# Side-chain replacements in a minibinder against a bacterial four-helix bundle

A phenylalanine projecting from one helix marked the binding site on our target, a bacterial four-helix bundle protein. The starting design, a 79-residue minibinder, gathered hydrophobic side chains around its ring.

Target sequence: MDGKKKFIPLKELEVYQLSRQLSKIAWKIYSRLSYQEKKTWGDQMLESIDSVGANIAEGYGRYHYLEKMRFYFISRASLSEGKEHWLDLGLERGQVSQEEWDQICLIHKPLQVKLNNMISKTYESKKGGGNERS

Starting binder: MTPEERLAMLQAELDALLKAIKKQTAKTIADVMDAVINNEGRLPSNEEVDRMQAKVNRMRREAEKIASQILDTQKEIAQ

Here is the predicted structure of the unmutated complex.
Amino acid sequence: MDGKKKFIPLKELEVYQLSRQLSKIAWKIYSRLSYQEKKTWGDQMLESIDSVGANIAEGYGRYHYLEKMRFYFISRASLSEGKEHWLDLGLERGQVSQEEWDQICLIHKPLQVKLNNMISKTYESKKGGGNERS
Amino acid sequence: MTPEERLAMLQAELDALLKAIKKQTAKTIADVMDAVINNEGRLPSNEEVDRMQAKVNRMRREAEKIASQILDTQKEIAQ
Repeated sequence: MDGKKKFIPLKELEVYQLSRQLSKIAWKIYSRLSYQEKKTWGDQMLESIDSVGANIAEGYGRYHYLEKMRFYFISRASLSEGKEHWLDLGLERGQVSQEEWDQICLIHKPLQVKLNNMISKTYESKKGGGNERS
Repeated sequence: MTPEERLAMLQAELDALLKAIKKQTAKTIADVMDAVINNEGRLPSNEEVDRMQAKVNRMRREAEKIASQILDTQKEIAQ
């Protein structure tokens, strides 16, 4: 049992944990929105932010590296849409407080880096053994 | 056209544009994956991905304009 082949469960994956932290903040914002705020902004904000973790999970469960990368690229696009467009717009319009924005940025920085690293490592590890020689 | 009717029309326009943005984003992801497959030596650069996103970004700016019109119309109704 101990010392045998172990994998990192999805919920222990740091990139996934960061995406869930971002989703918790997005939900707190969403929950206080009026109906019209949800229809013009909130629904898209929440969907894009929740898609970050969902697509990490999808990619993590795939066997083939190109399938993994496709979901990770979708996750990266969703993160950009949700944080750089919808949440930034929400800050401009007063739907997101400066304090919430600061928390979002603290999570987003490492999340973006780790997601990009996961894409690169997936590509290089399946492309060949070149990294092992270096 | 009443403000209520204008609001409904603008919401429909926004919904349609948001669906088109999702479709364009999916196309951009497909283009990125094609670049990965065809550029076996490296991943696309950030600049290349940014260029691939240009149409999506333009469509998002259009969505912002429609959302602003919706908010202005809501203020008219609330008065």

Every structure and outcome here came from computation, and none was measured in an assay.

The binder's first helix covered that ring, the target's Phe73. Its connecting loop lay beside target Tyr123, and its second helix ran past target His85. Each step altered the template, meaning the best design so far, and was judged against it.

## Step 1: E64T

Glu64, in the binder's second helix, lay against the target's His85 and hydrogen-bonded to it. With threonine there, predicted binding was stronger, and E64T was kept. Thr64 preserved the hydrogen bond but packed against target Leu89, while binder Ala67 reached target Thr40. A short, uncharged side chain probably suited this partly hydrophobic patch.

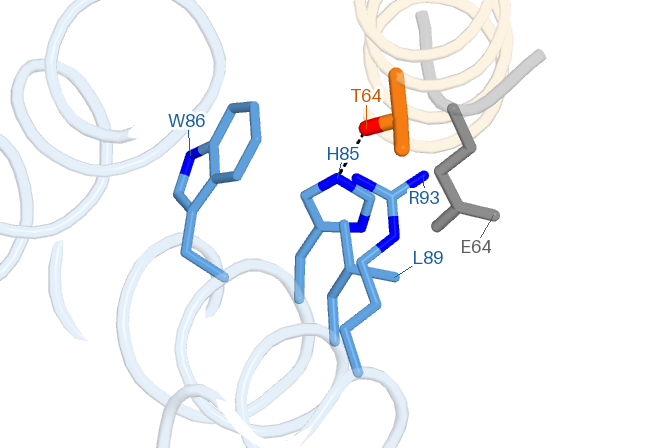
E64T, with the old side chain in gray, the new one in orange, and target His85, Trp86, Leu89 and Arg93 in blue. Throughout, dashed lines are the polar contacts of just the one model drawn; some don't hold up in repeat predictions, and the text doesn't count them.

## Step 2: G41W+I70T

The binder's loop residue Gly41 grazed target Tyr123, and its second-helix Ile70 rested on target Thr40. The double replacement was a far poorer predicted binder and was discarded. It could not be placed confidently on the target. Loop crowding or lost isoleucine packing might have been responsible.

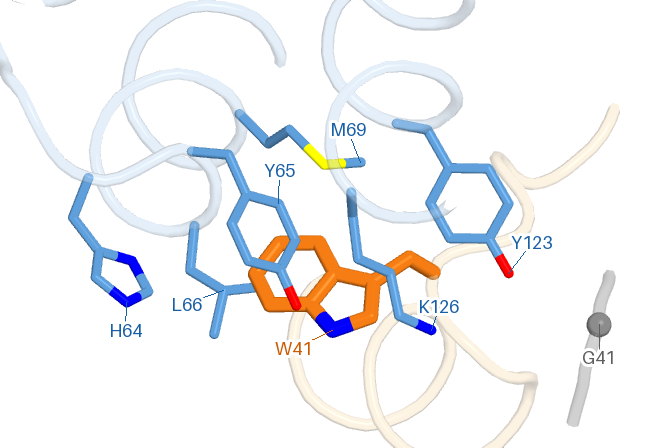
G41W, laid onto the template's pose, near target Leu66, Met69, Tyr123 and Lys126.

## Step 3: E40P

Glu40, in the binder's loop, had no lasting contact with the target. The proline variant was predicted to bind more tightly and became the template. Pro40 only brushed target Tyr123; binder Asn46 gained contact with target Asn116, and binder Leu43 lost target Ile119. Proline restricts the backbone, so the benefit may have come from loop shape.

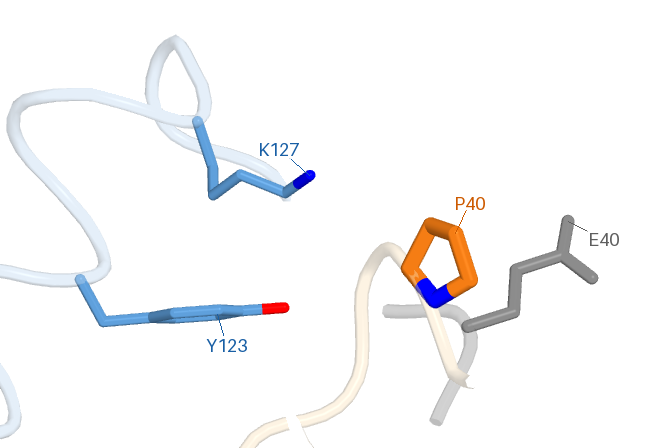
E40P beside target Tyr123 and Lys127.

## Step 4: R60L+Q74H

In the binder's second helix, Arg60 lay across target Glu81 and His85, forming a salt bridge with the glutamate, and Gln74 touched target Gln36. Predicted binding was greatly improved, and both replacements were carried forward.

Leu60 kept the arginine's packing partners and added target Trp86, while His74 stayed on target Gln36. Binder Gln53 and Asn57 gained hydrogen bonds to target Arg76 and His85, respectively, and binder Ala63 met the tryptophan, although binder Thr64 lost its hydrogen bond. Nonpolar packing against the aromatic rings plausibly outweighed the salt bridge, but this step alone could not apportion the credit.

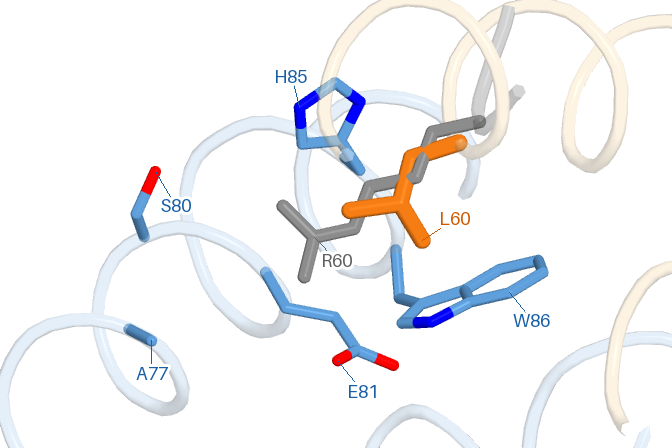
R60L among target Glu81, His85 and Trp86.

## Step 5: Q53F

Gln53, in the binder's second helix, hydrogen-bonded to target Arg76. Phenylalanine left predicted binding essentially unchanged and was not adopted. Its ring settled on target Ala77, apparently an even trade for the polar contact.

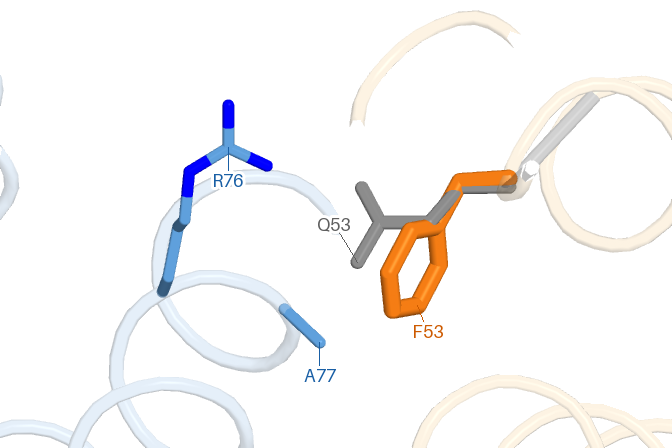
Q53F with target Arg76 and Ala77.

## Step 6: Q11E

The binder's first-helix Gln11 made no consistent target contact. Predicted binding was about the same with glutamate, so the template stood. Glu11 found no steady partner either, which probably explained why its charge mattered little.

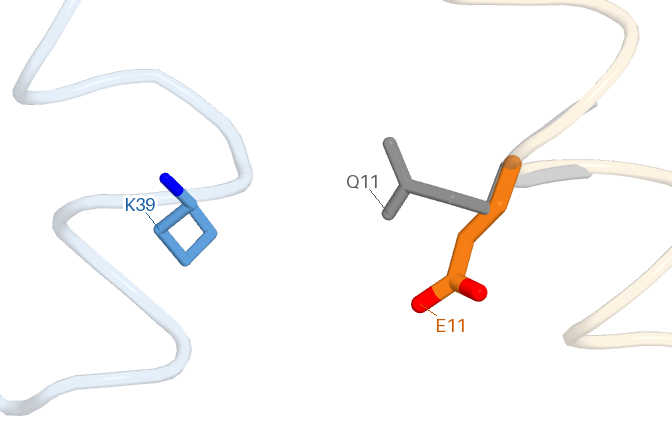
Q11E and target Lys39.

## Step 7: L18D+L60F

Binder Leu18, in the first helix, packed against target Gln44 and Trp86, and binder Leu60 against target Glu81, His85 and Trp86. This variant was predicted to bind more weakly and was dropped. Asp18 merely skimmed the glutamine, Phe60 kept only the glutamate and histidine, and binder Lys22 lost its salt bridge to target Glu47. Both replacements gave up the tryptophan, so either could have contributed.

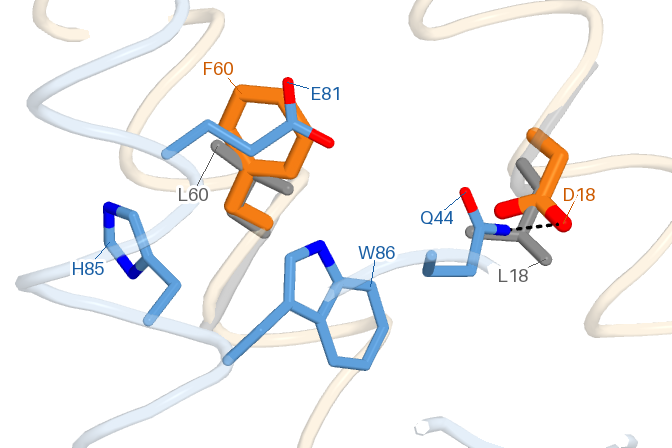
L18D+L60F around target Gln44, Glu81, His85 and Trp86.

## Step 8: M33F+R61G

From the binder's first helix, Met33 reached among target Leu66, Met69, Arg70 and Phe73; from its second, Arg61 lightly touched target His85. Predicted binding was much weaker, and neither replacement was kept.

Phe33 retained only target Leu66 and Arg70, while Gly61 still brushed the histidine. Despite some new contacts elsewhere, binder Ile29 and Val49 came off target Phe73, and binder Ile37 off target Leu66. A rigid ring may have fitted worse than flexible methionine, or glycine may have loosened the helix.

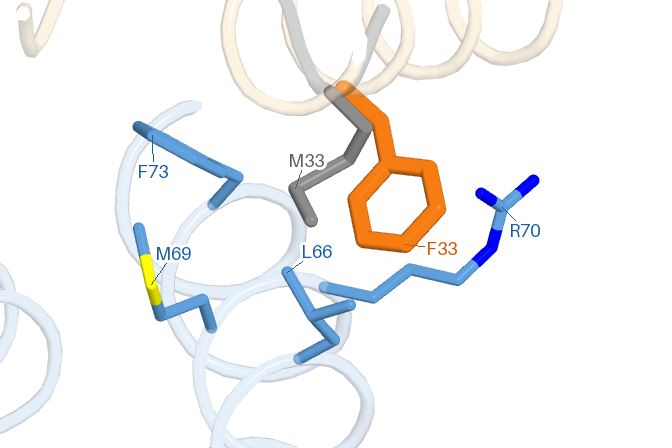
M33F among target Leu66, Met69, Arg70 and Phe73.

## Step 9: M33L+A63L

Binder Met33 occupied the patch beside target Phe73, and the binder's second-helix Ala63 sat against target Trp86. With leucine at both, the design was expected to be a much weaker binder and was set aside. No reliable arrangement of the complex emerged, so contacts offered no explanation. Branching at 33 and extra bulk at 63 were both possible causes.

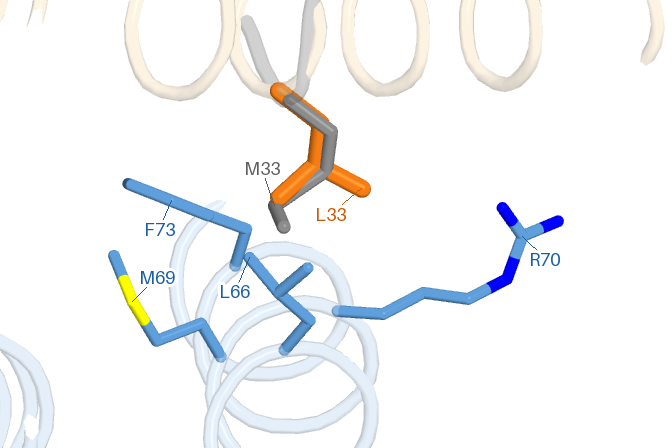
M33L with target Leu66, Met69, Arg70 and Phe73.

## Step 10: L43F+N57R

The binder's loop residue Leu43 lay on target Ser120 and Tyr123, and its second-helix Asn57 hydrogen-bonded to target His85. Predicted binding was reduced, and the template stayed.

Phe43 additionally reached target Met69, Phe73 and Ile119, but Arg57 had no stable partner. Target His85 picked up other hydrogen bonds, while those from binder Arg42 to target Tyr123 and binder Gln53 to target Arg76 disappeared, and binder Ala63 left target Trp86. These losses may have outweighed the broader packing, though neither replacement was tested alone.

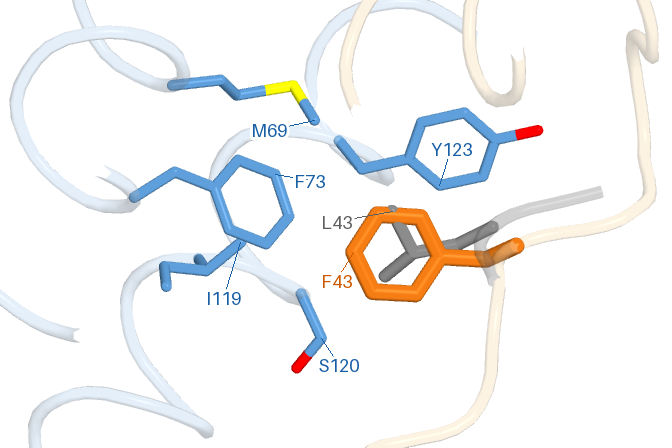
L43F among target Met69, Phe73, Ile119, Ser120 and Tyr123.

## Step 11: V49W

Val49, early in the binder's second helix, contacted target Phe73 and Arg76. Tryptophan gave a comparable predicted binder and was not retained. It added target Ala77, but the backbone hydrogen bonds from binder Arg42 and Asn46 to the target were lost. Although Asn46 bonded anew to target Arg76, gains and losses seemed to cancel.

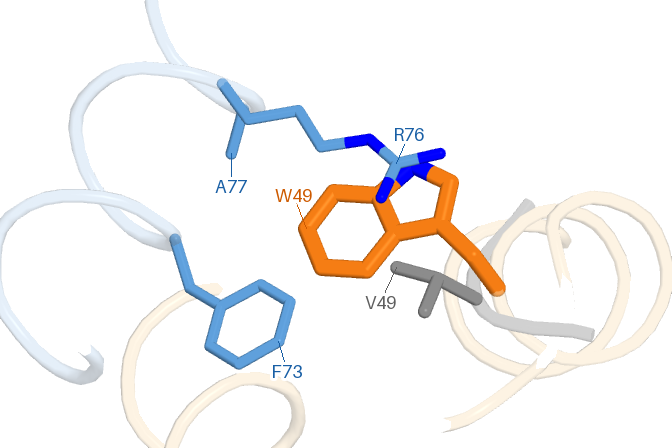
V49W beside target Phe73, Arg76 and Ala77.

## Step 12: G41D

In this template, the backbone of binder Gly41 hydrogen-bonded to target Tyr123. Predicted binding hardly moved with aspartate, and glycine stayed. Asp41 only grazed the tyrosine, but the backbone of binder Pro40 took over the bond, suggesting that the loop could compensate.

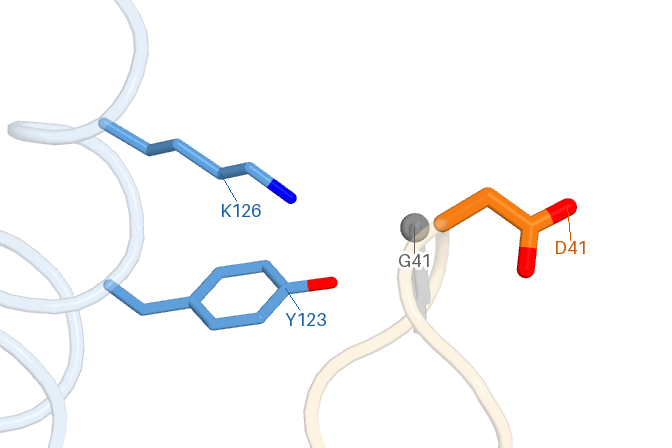
G41D near target Tyr123 and Lys126.

## Step 13: T64R

Binder Thr64 now nestled against target His85, Trp86 and Leu89. The arginine variant was predicted to bind about as tightly, so threonine remained. Arg64 packed against target Asp88 and Leu89 and formed salt bridges with target Asp88 and Glu92, perhaps offset by hydrogen bonds lost from binder Asn57 and Ser68. Those acidic neighbours might also explain why the original glutamate had fared worse than threonine.

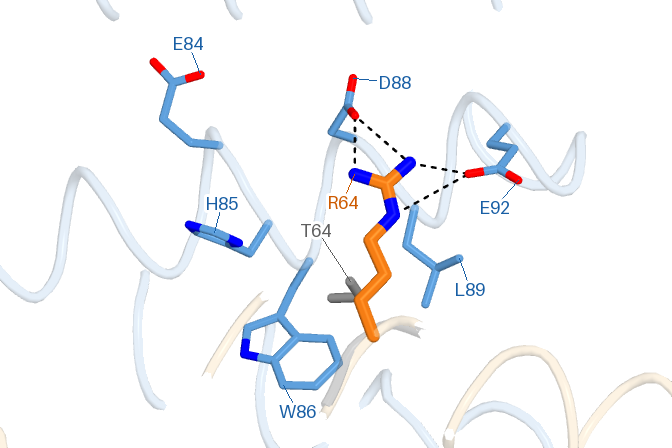
T64R with target His85, Trp86, Asp88, Leu89 and Glu92.

## Step 14: H74Q

Binder His74, resting on target Gln36, was returned to glutamine. Predicted binding was effectively unchanged, and the template kept histidine. Gln74 made the same contact, and the reversal pointed to R60L as the source of the large gain in step 4.

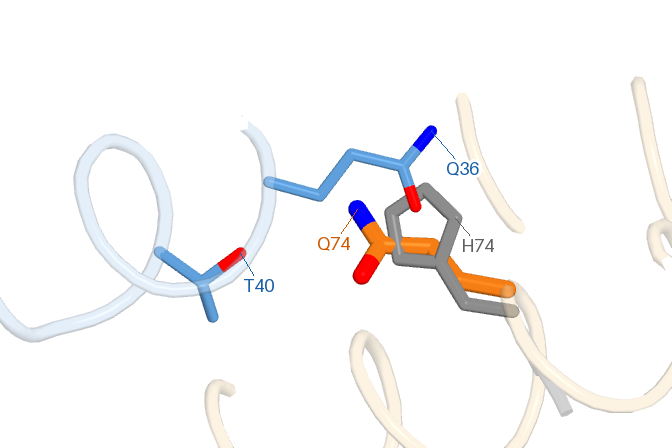
H74Q beside target Gln36 and Thr40.

## Step 15: R42L

Arg42, in the binder's loop, hydrogen-bonded through its backbone to target Tyr123. Leucine made no appreciable difference to predicted binding and was not taken up. The bond persisted, presumably because it did not need the side chain.

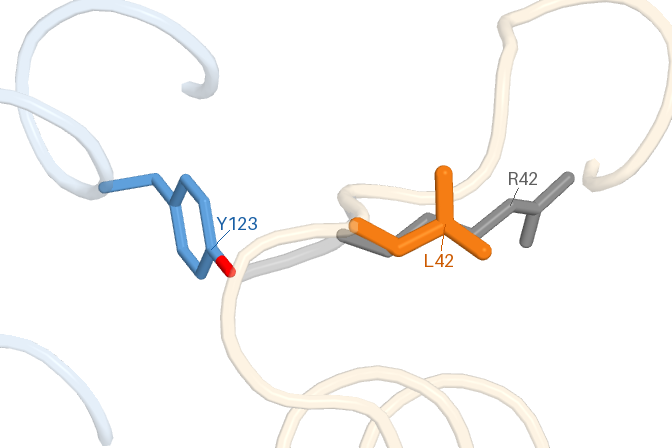
R42L next to target Tyr123.

## Step 16: V32I

The binder's first-helix Val32 leaned on target Phe73. With isoleucine, the design was expected to bind similarly, and valine was retained. Ile32 touched the same ring, its extra carbon apparently adding little.

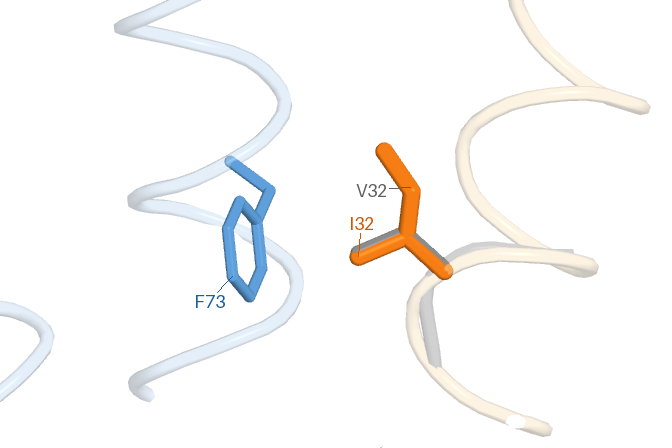
V32I against target Phe73.

## The design with E40P+R60L+E64T+Q74H

The best design overall was the template from step 4, a far better predicted binder than the start, with a confidently modelled interface.

Final binder: MTPEERLAMLQAELDALLKAIKKQTAKTIADVMDAVINNPGRLPSNEEVDRMQAKVNRMLREATKIASQILDTHKEIAQ

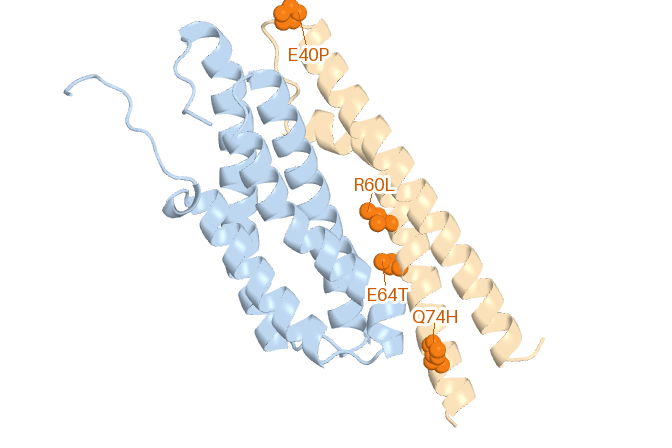
The whole final complex, with the target in pale blue, the binder in pale orange, and side chains that differ from the start as orange spheres.

## What this target wanted from a binder

The predictions favored hydrophobic cover for two aromatic patches. Binder Ile29, Val32, Met33 and Val49 surrounded target Phe73, while binder Leu18, Leu60, Ala63 and Thr64 covered target Trp86. The clearest preference was for leucine over arginine at binder position 60, even at the cost of a salt bridge. Threonine was preferred to glutamate at 64, where arginine served about as well as threonine, and proline was preferred to glutamate at 40.

Polar contacts bordered these patches: binder Lys22 paired with target Glu47, binder Asp50 and Gln53 with target Arg76, binder Asn57 with target His85, and the binder's loop backbone with target Tyr123. The replacements tried at binder positions 11, 42 and 74 mattered little, and larger side chains at 32, 49 and 53 brought no predicted gain.

The predictions disfavored L18D+L60F and L43F+N57R, and more strongly G41W+I70T, M33F+R61G and M33L+A63L. Since these came in pairs, no single replacement could be blamed. The cautious reading was to keep the binder's Met33, Leu18 and Leu60, and to avoid adding bulk or charge at the expense of existing packing and hydrogen bonds.